Interviewer: The target is small ubiquitin-related modifier from Brassiceae: MSATQEDDKKPVDEGEARIILKVKIVDGYEVIFRMQRSAQLKKLMNAFCDRNFVDFDSIIFLFDGRPLRAEQTPDELDMKDGDEIEAMLNQSGGP

The starting minibinder is: SNDEEAKKLVGLLRFQYRSLKQMVARGRHNREFLIKILEFAISILEEVKRLSPKYVEEAAEVVLEIKKTIEKAL

Here is the predicted structure of the unmutated complex.
Amino acid sequence: MSATQEDDKKPVDEGEARIILKVKIVDGYEVIFRMQRSAQLKKLMNAFCDRNFVDFDSIIFLFDGRPLRAEQTPDELDMKDGDEIEAMLNQSGGP
Amino acid sequence: SNDEEAKKLVGLLRFQYRSLKQMVARGRHNREFLIKILEFAISILEEVKRLSPKYVEEAAEVVLEIKKTIEKAL
Repeated sequence: MSATQEDDKKPVDEGEARIILKVKIVDGYEVIFRMQRSAQLKKLMNAFCDRNFVDFDSIIFLFDGRPLRAEQTPDELDMKDGDEIEAMLNQSGGP
Repeated sequence: SNDEEAKKLVGLLRFQYRSLKQMVARGRHNREFLIKILEFAISILEEVKRLSPKYVEEAAEVVLEIKKTIEKAL
């Protein structure tokens, strides 16, 4: 038993806490993202907008019909592999 | 199928166009980003051409509107 007090350090190096998420628009176009479950969804949102050259401020992201916030994480929302996020255009103030 | 993928790419072009219009209306755009939007839209049109001639005219119409919008904003 040569374990030190650091042997209680959790092994977090097996790629644990990664998740695959699909981001799709109404017309069926989708992009697949892989991210850590503990990472903020801002990373995914920025990646989607950067990849598709769309303005971040124009987009609302929905999960289960509810708006996502950039600071939320997949862990907080109990997301699963293959879950879908819908990207929609933000139309505030429309008639 | 190639037709379904091309249709999805036309959908992406329309999504990009609507986002572009909102960005320009807000005035939070810059020349470098606008040029990249147009370059990317053209690359999507080329991919539609490779996938499905059926959707080329529809895609080209959207790319034209994107180009017009960018030219007015530059």

Designer: All structures and binding effects here are computed predictions, not measurements.

Interviewer: What do K8Q and M23A do on the binder's first helix?

Designer: Predicted affinity decreases, so the start remains the running best. Q8 still lies against target G28 and Y29, and A23 against target D55. Losing charge or bulk may matter, but the contacts don't settle it.

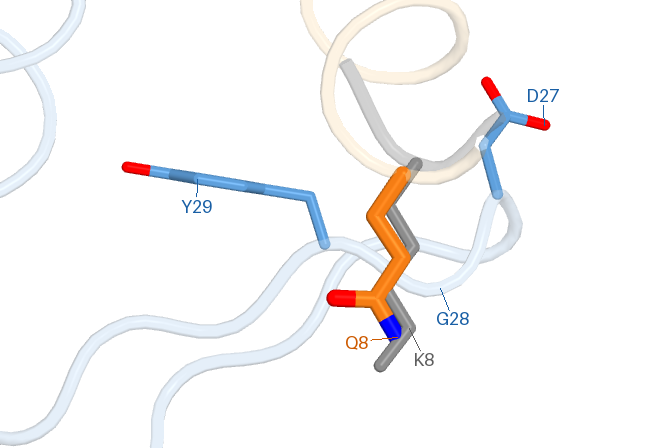
K8Q beside target D27, G28 and Y29, with the old side chain gray, the new one orange and the target blue. In every panel, a dashed line is a polar contact in that particular model; the discussion ignores those that don't recur across predictions.

Interviewer: And F15L with Q22K?

Designer: The modelled interaction gets stronger, making this the running best. L15 keeps target I59 and L89 from phenylalanine's broader, largely hydrophobic patch. K22 gives up a hydrogen bond to target S58 and meets L89. Reduced contact doesn't readily explain the gain.

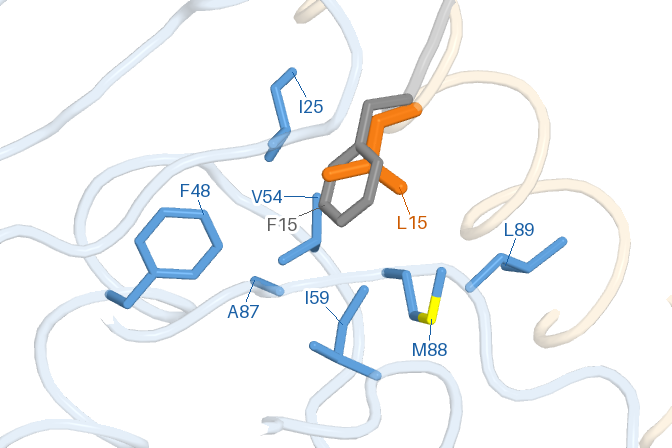
F15L among target I25, F48, I59 and L89.

Interviewer: Next come R18G, K22Q and, on the second helix, F33N.

Designer: Predicted affinity increases greatly, and all three carry forward. Q22 regains target S58, while G18 nearly loses target L89 and N33 leaves target F53. Binder L15 now also reaches target F48 and M88. Removing bulk may let the helix settle, though no edit is isolated.

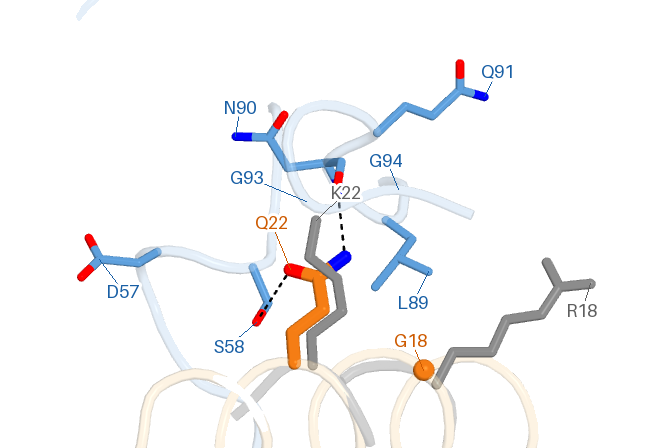
K22Q and R18G near target S58, L89 and N90.

Interviewer: How about K7R and R26F?

Designer: Predicted affinity is essentially unchanged, so the running best stands. Both positions were marginal contacts. R7 now hydrogen-bonds to the backbone of target D27, and F26 rests on target G94 and P95, but binder Q22 loses its bond to S58.

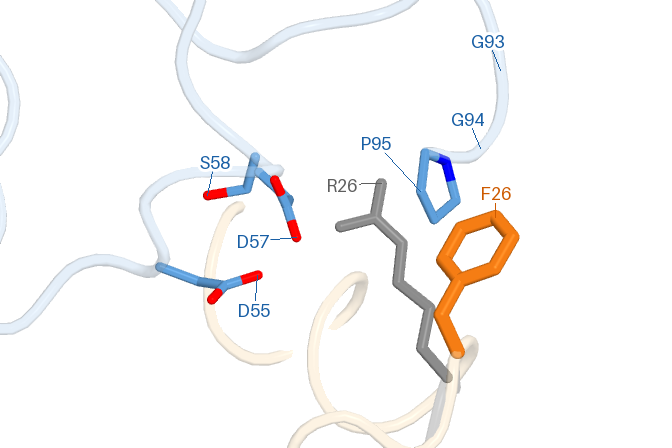
R26F near target D55, G94 and P95.

Interviewer: What happens with Q16I and N33R?

Designer: The modelled interaction strengthens, and this becomes the running best. I16 meets target V54 as glutamine did, but with a hydrophobic side chain suited to valine. Position 33 goes from no stable contact to a salt bridge with target D55. Either could help.

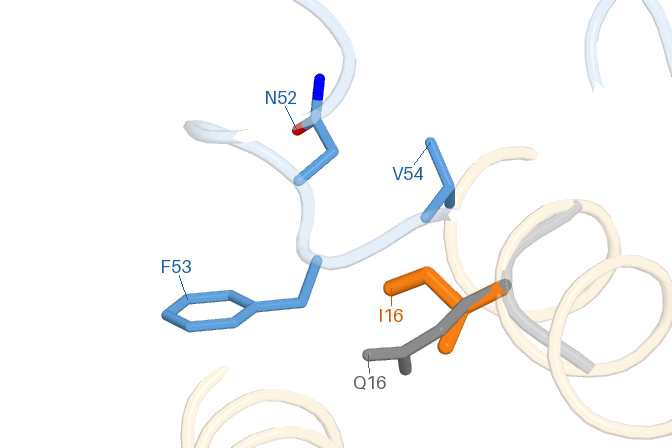
Q16I beside target N52, F53 and V54.

Interviewer: What about K8Q, G11R and R26T?

Designer: Predicted affinity decreases, and the edits are dropped. Q8 keeps lysine's neighbours, and R11 adds a salt bridge to target D27 where glycine hardly reached. However, the shorter T26 loses hydrogen bonds to target S92 and the D57 backbone, perhaps outweighing that addition.

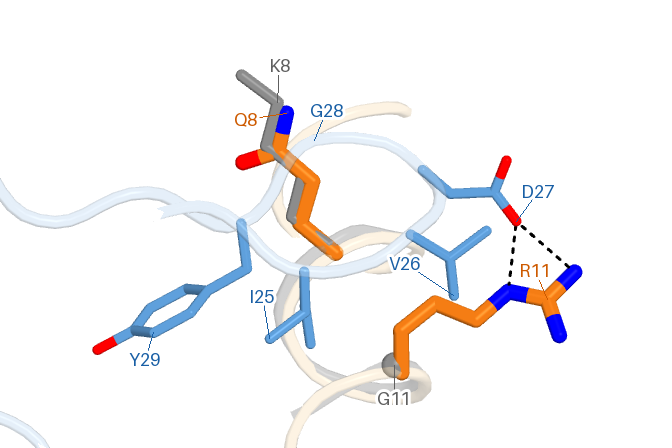
K8Q and G11R near target D27, G28 and Y29.

Interviewer: Suppose we take L15A, I16V and, in the binder's loop, R28S.

Designer: The modelled interaction gets much weaker. A15 largely withdraws from leucine's hydrophobic patch, and V16 only grazes target V54. S28 swaps a salt bridge with target D57 for a hydrogen bond to D55. Lost hydrophobic packing is a likely cause.

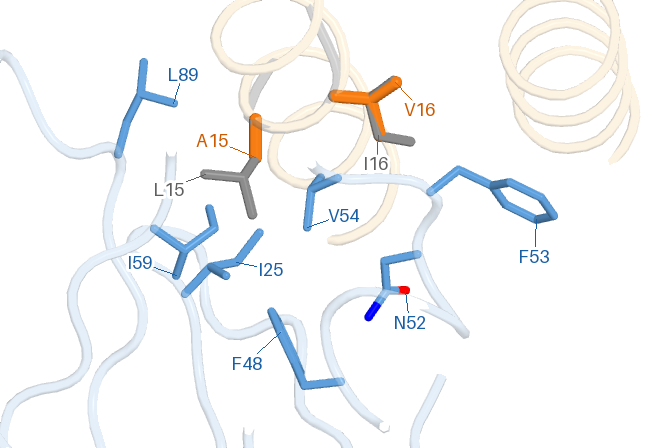
L15A and I16V facing target F48, V54, I59 and L89.

Interviewer: And L12F with L15P?

Designer: Predicted affinity falls sharply, and no reliable bound arrangement emerges, so the new contacts are unknown. L12 had rested on target Y29 and N52, and L15 on the hydrophobic patch. Proline lacks a backbone amide hydrogen and may disrupt this helix.

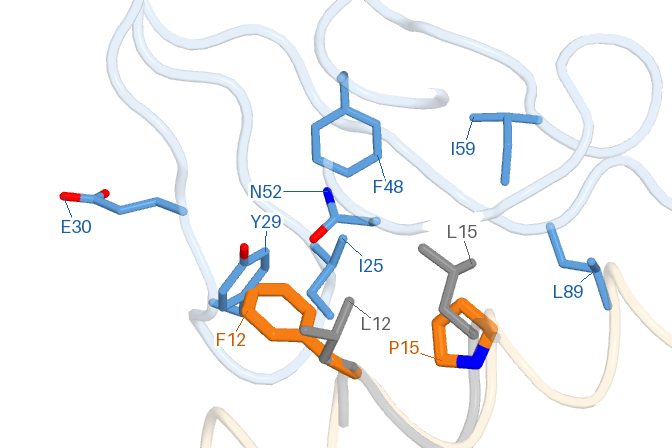
L15P and L12F laid onto the earlier design's pose, near target Y29, F48 and I59.

Interviewer: What comes of I16F and I37F?

Designer: The modelled interaction weakens. F16 leaves target V54 for F53, which F37 also contacts more fully than isoleucine did. Binder K36 loses F53, and binder R33 loses its salt bridge. The added rings may crowd out existing partners.

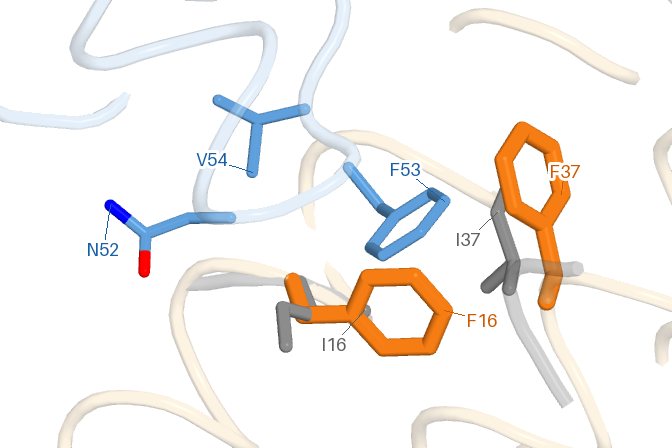
I16F and I37F around target F53 and V54.

Interviewer: How does L12F fare alongside K8R?

Designer: Predicted affinity decreases greatly. R8 keeps target G28 and Y29, while F12 adds target I25 to leucine's Y29 and N52. The contacts don't explain the drop, though the ring may fit poorly.

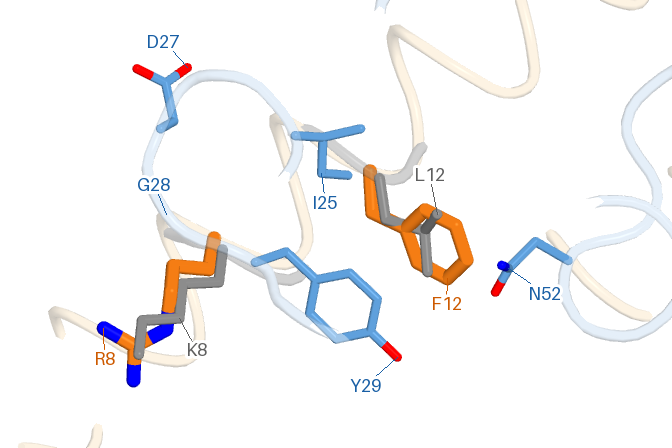
L12F and K8R near target I25, G28, Y29 and N52.

Interviewer: And L12A with K36I?

Designer: The modelled interaction is far weaker. A12 keeps target Y29 but no longer reaches N52, while I36, like lysine, lies against target F53. Alanine may leave a gap, although the second edit could contribute.

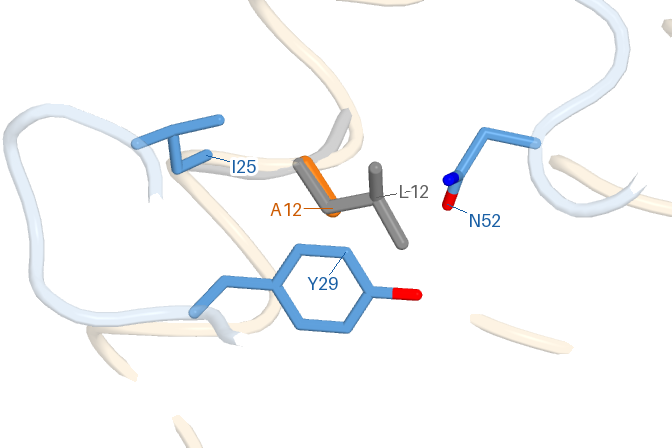
L12A beside target I25, Y29 and N52.

Interviewer: What do V10I, G18R and F40N give?

Designer: A decrease in predicted affinity. Position 10 has no lasting target contact either way. R18 returns to target L89, while binder L15 loses M88, mirroring the earlier R18G design. On the second helix, N40 keeps target F53 but loses N52, and probably covers less surface than phenylalanine.

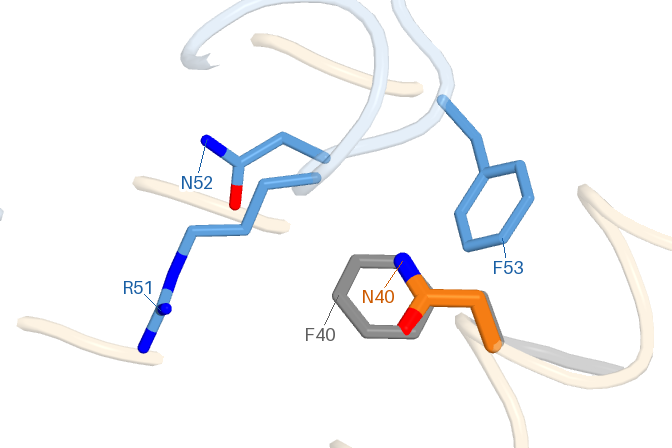
F40N near target R51, N52 and F53.

Interviewer: Consider L15Y and I16Q.

Designer: Predicted affinity drops steeply. Y15 spreads further across the hydrophobic patch and hydrogen-bonds to the backbone of target A87. Q16 keeps target V54 and bonds to the N52 backbone. Burying polar groups may cost more than these bonds repay, or the ring may be too large.

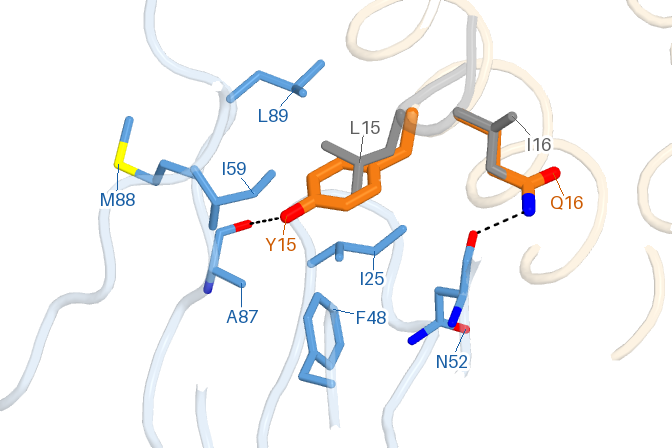
L15Y and I16Q near target F48, N52, I59 and A87.

Interviewer: What about R28F and K36L?

Designer: The modelled interaction stays about level, and the running best is kept. F28 loses arginine's salt bridge to target D57, while L36 retains target F53. Binder R26 replaces R33 as the partner of target D55, suggesting that these charge pairs can rearrange.

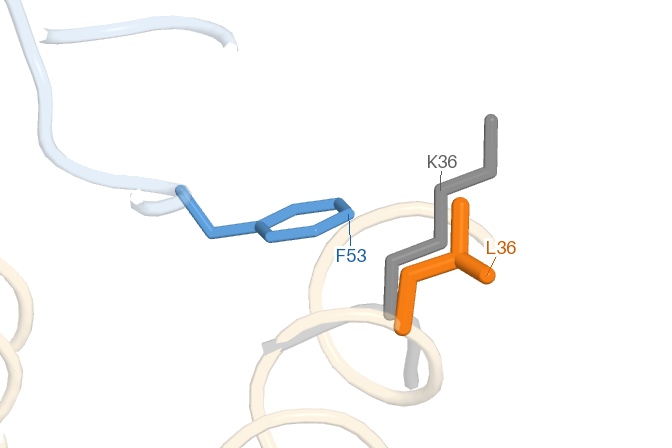
K36L against target F53.

Interviewer: And K8N with S19Y?

Designer: The modelled interaction becomes much weaker. N8 keeps target Y29 and trades G28 for a bond to the E30 backbone. Y19 still meets target V54 and D55 and adds S58, but binder L15 loses I59 and M88. Tyrosine may wedge the helix away where serine fitted.

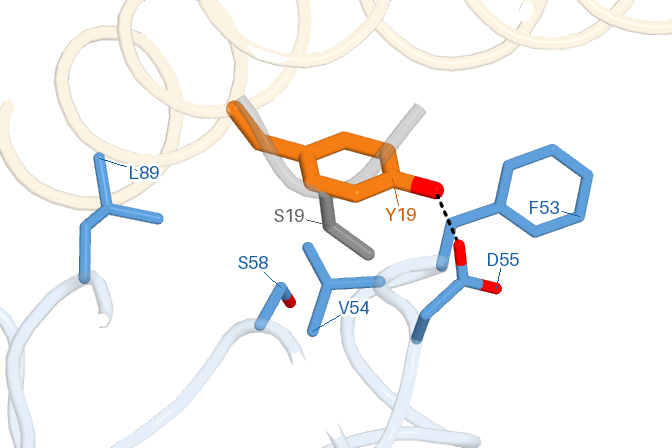
S19Y beside target V54, D55 and S58.

Interviewer: What follows from L9G, L15Q and R28Q?

Designer: Predicted affinity decreases greatly, with no trustworthy placement of the binder. L9 only skimmed target Y29, L15 occupied the hydrophobic patch, and R28 paired with target D57. Glycine may loosen the helix, and polar glutamine probably suits that patch poorly.

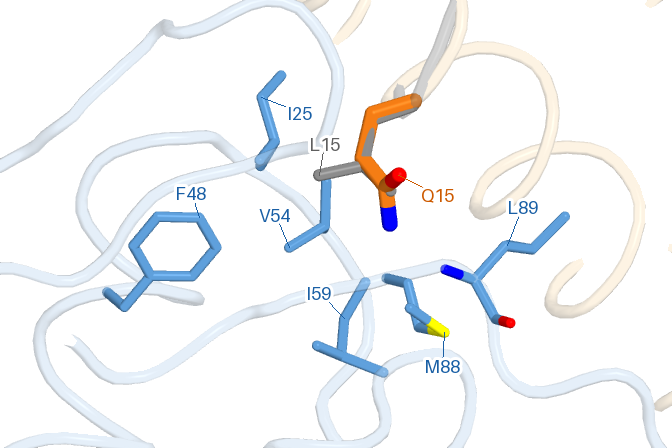
L15Q laid onto the earlier design's pose, near target F48, I59, M88 and L89.

Interviewer: Which design is best overall?

Designer: The one from the Q16I and N33R step, with a confidently modelled interface and far higher predicted affinity than the start. Its net edits are F15L, Q16I, R18G and F33R: SNDEEAKKLVGLLRLIYGSLKQMVARGRHNRERLIKILEFAISILEEVKRLSPKYVEEAAEVVLEIKKTIEKAL

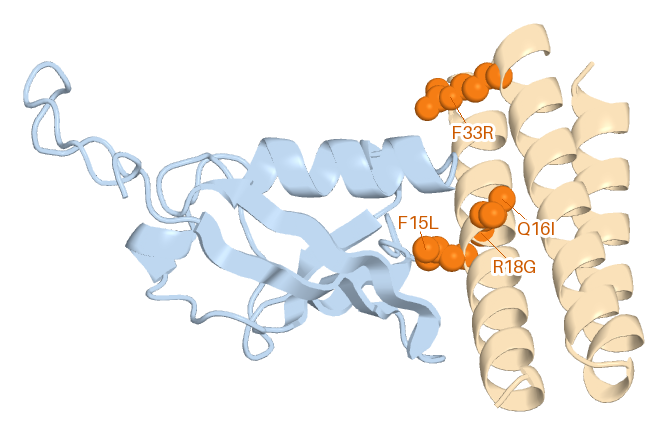
The final complex, with the target pale blue, the binder pale orange and side chains differing from the start as orange spheres.

Interviewer: What does this target want from a binder?

Designer: Since edits came in groups, individual preferences are inferences. The predictions favor medium-sized hydrophobic side chains along the first helix: L12 against target Y29 and N52, L15 against F48, I59, M88 and L89, and I16 against V54. They also favor small residues at binder positions 18 and 19, K8 beside target Y29, and F40 over target N52 and F53.

For polar contacts, they favor binder Q22 bonding to target S58 and N90, with arginines near the acidic D55 and D57, though no particular salt bridge appears essential. They disfavor alanine or aromatic rings at binder positions 12 and 15, proline or glutamine at 15, and added bulk at 16 or 19, even when it brings more contacts.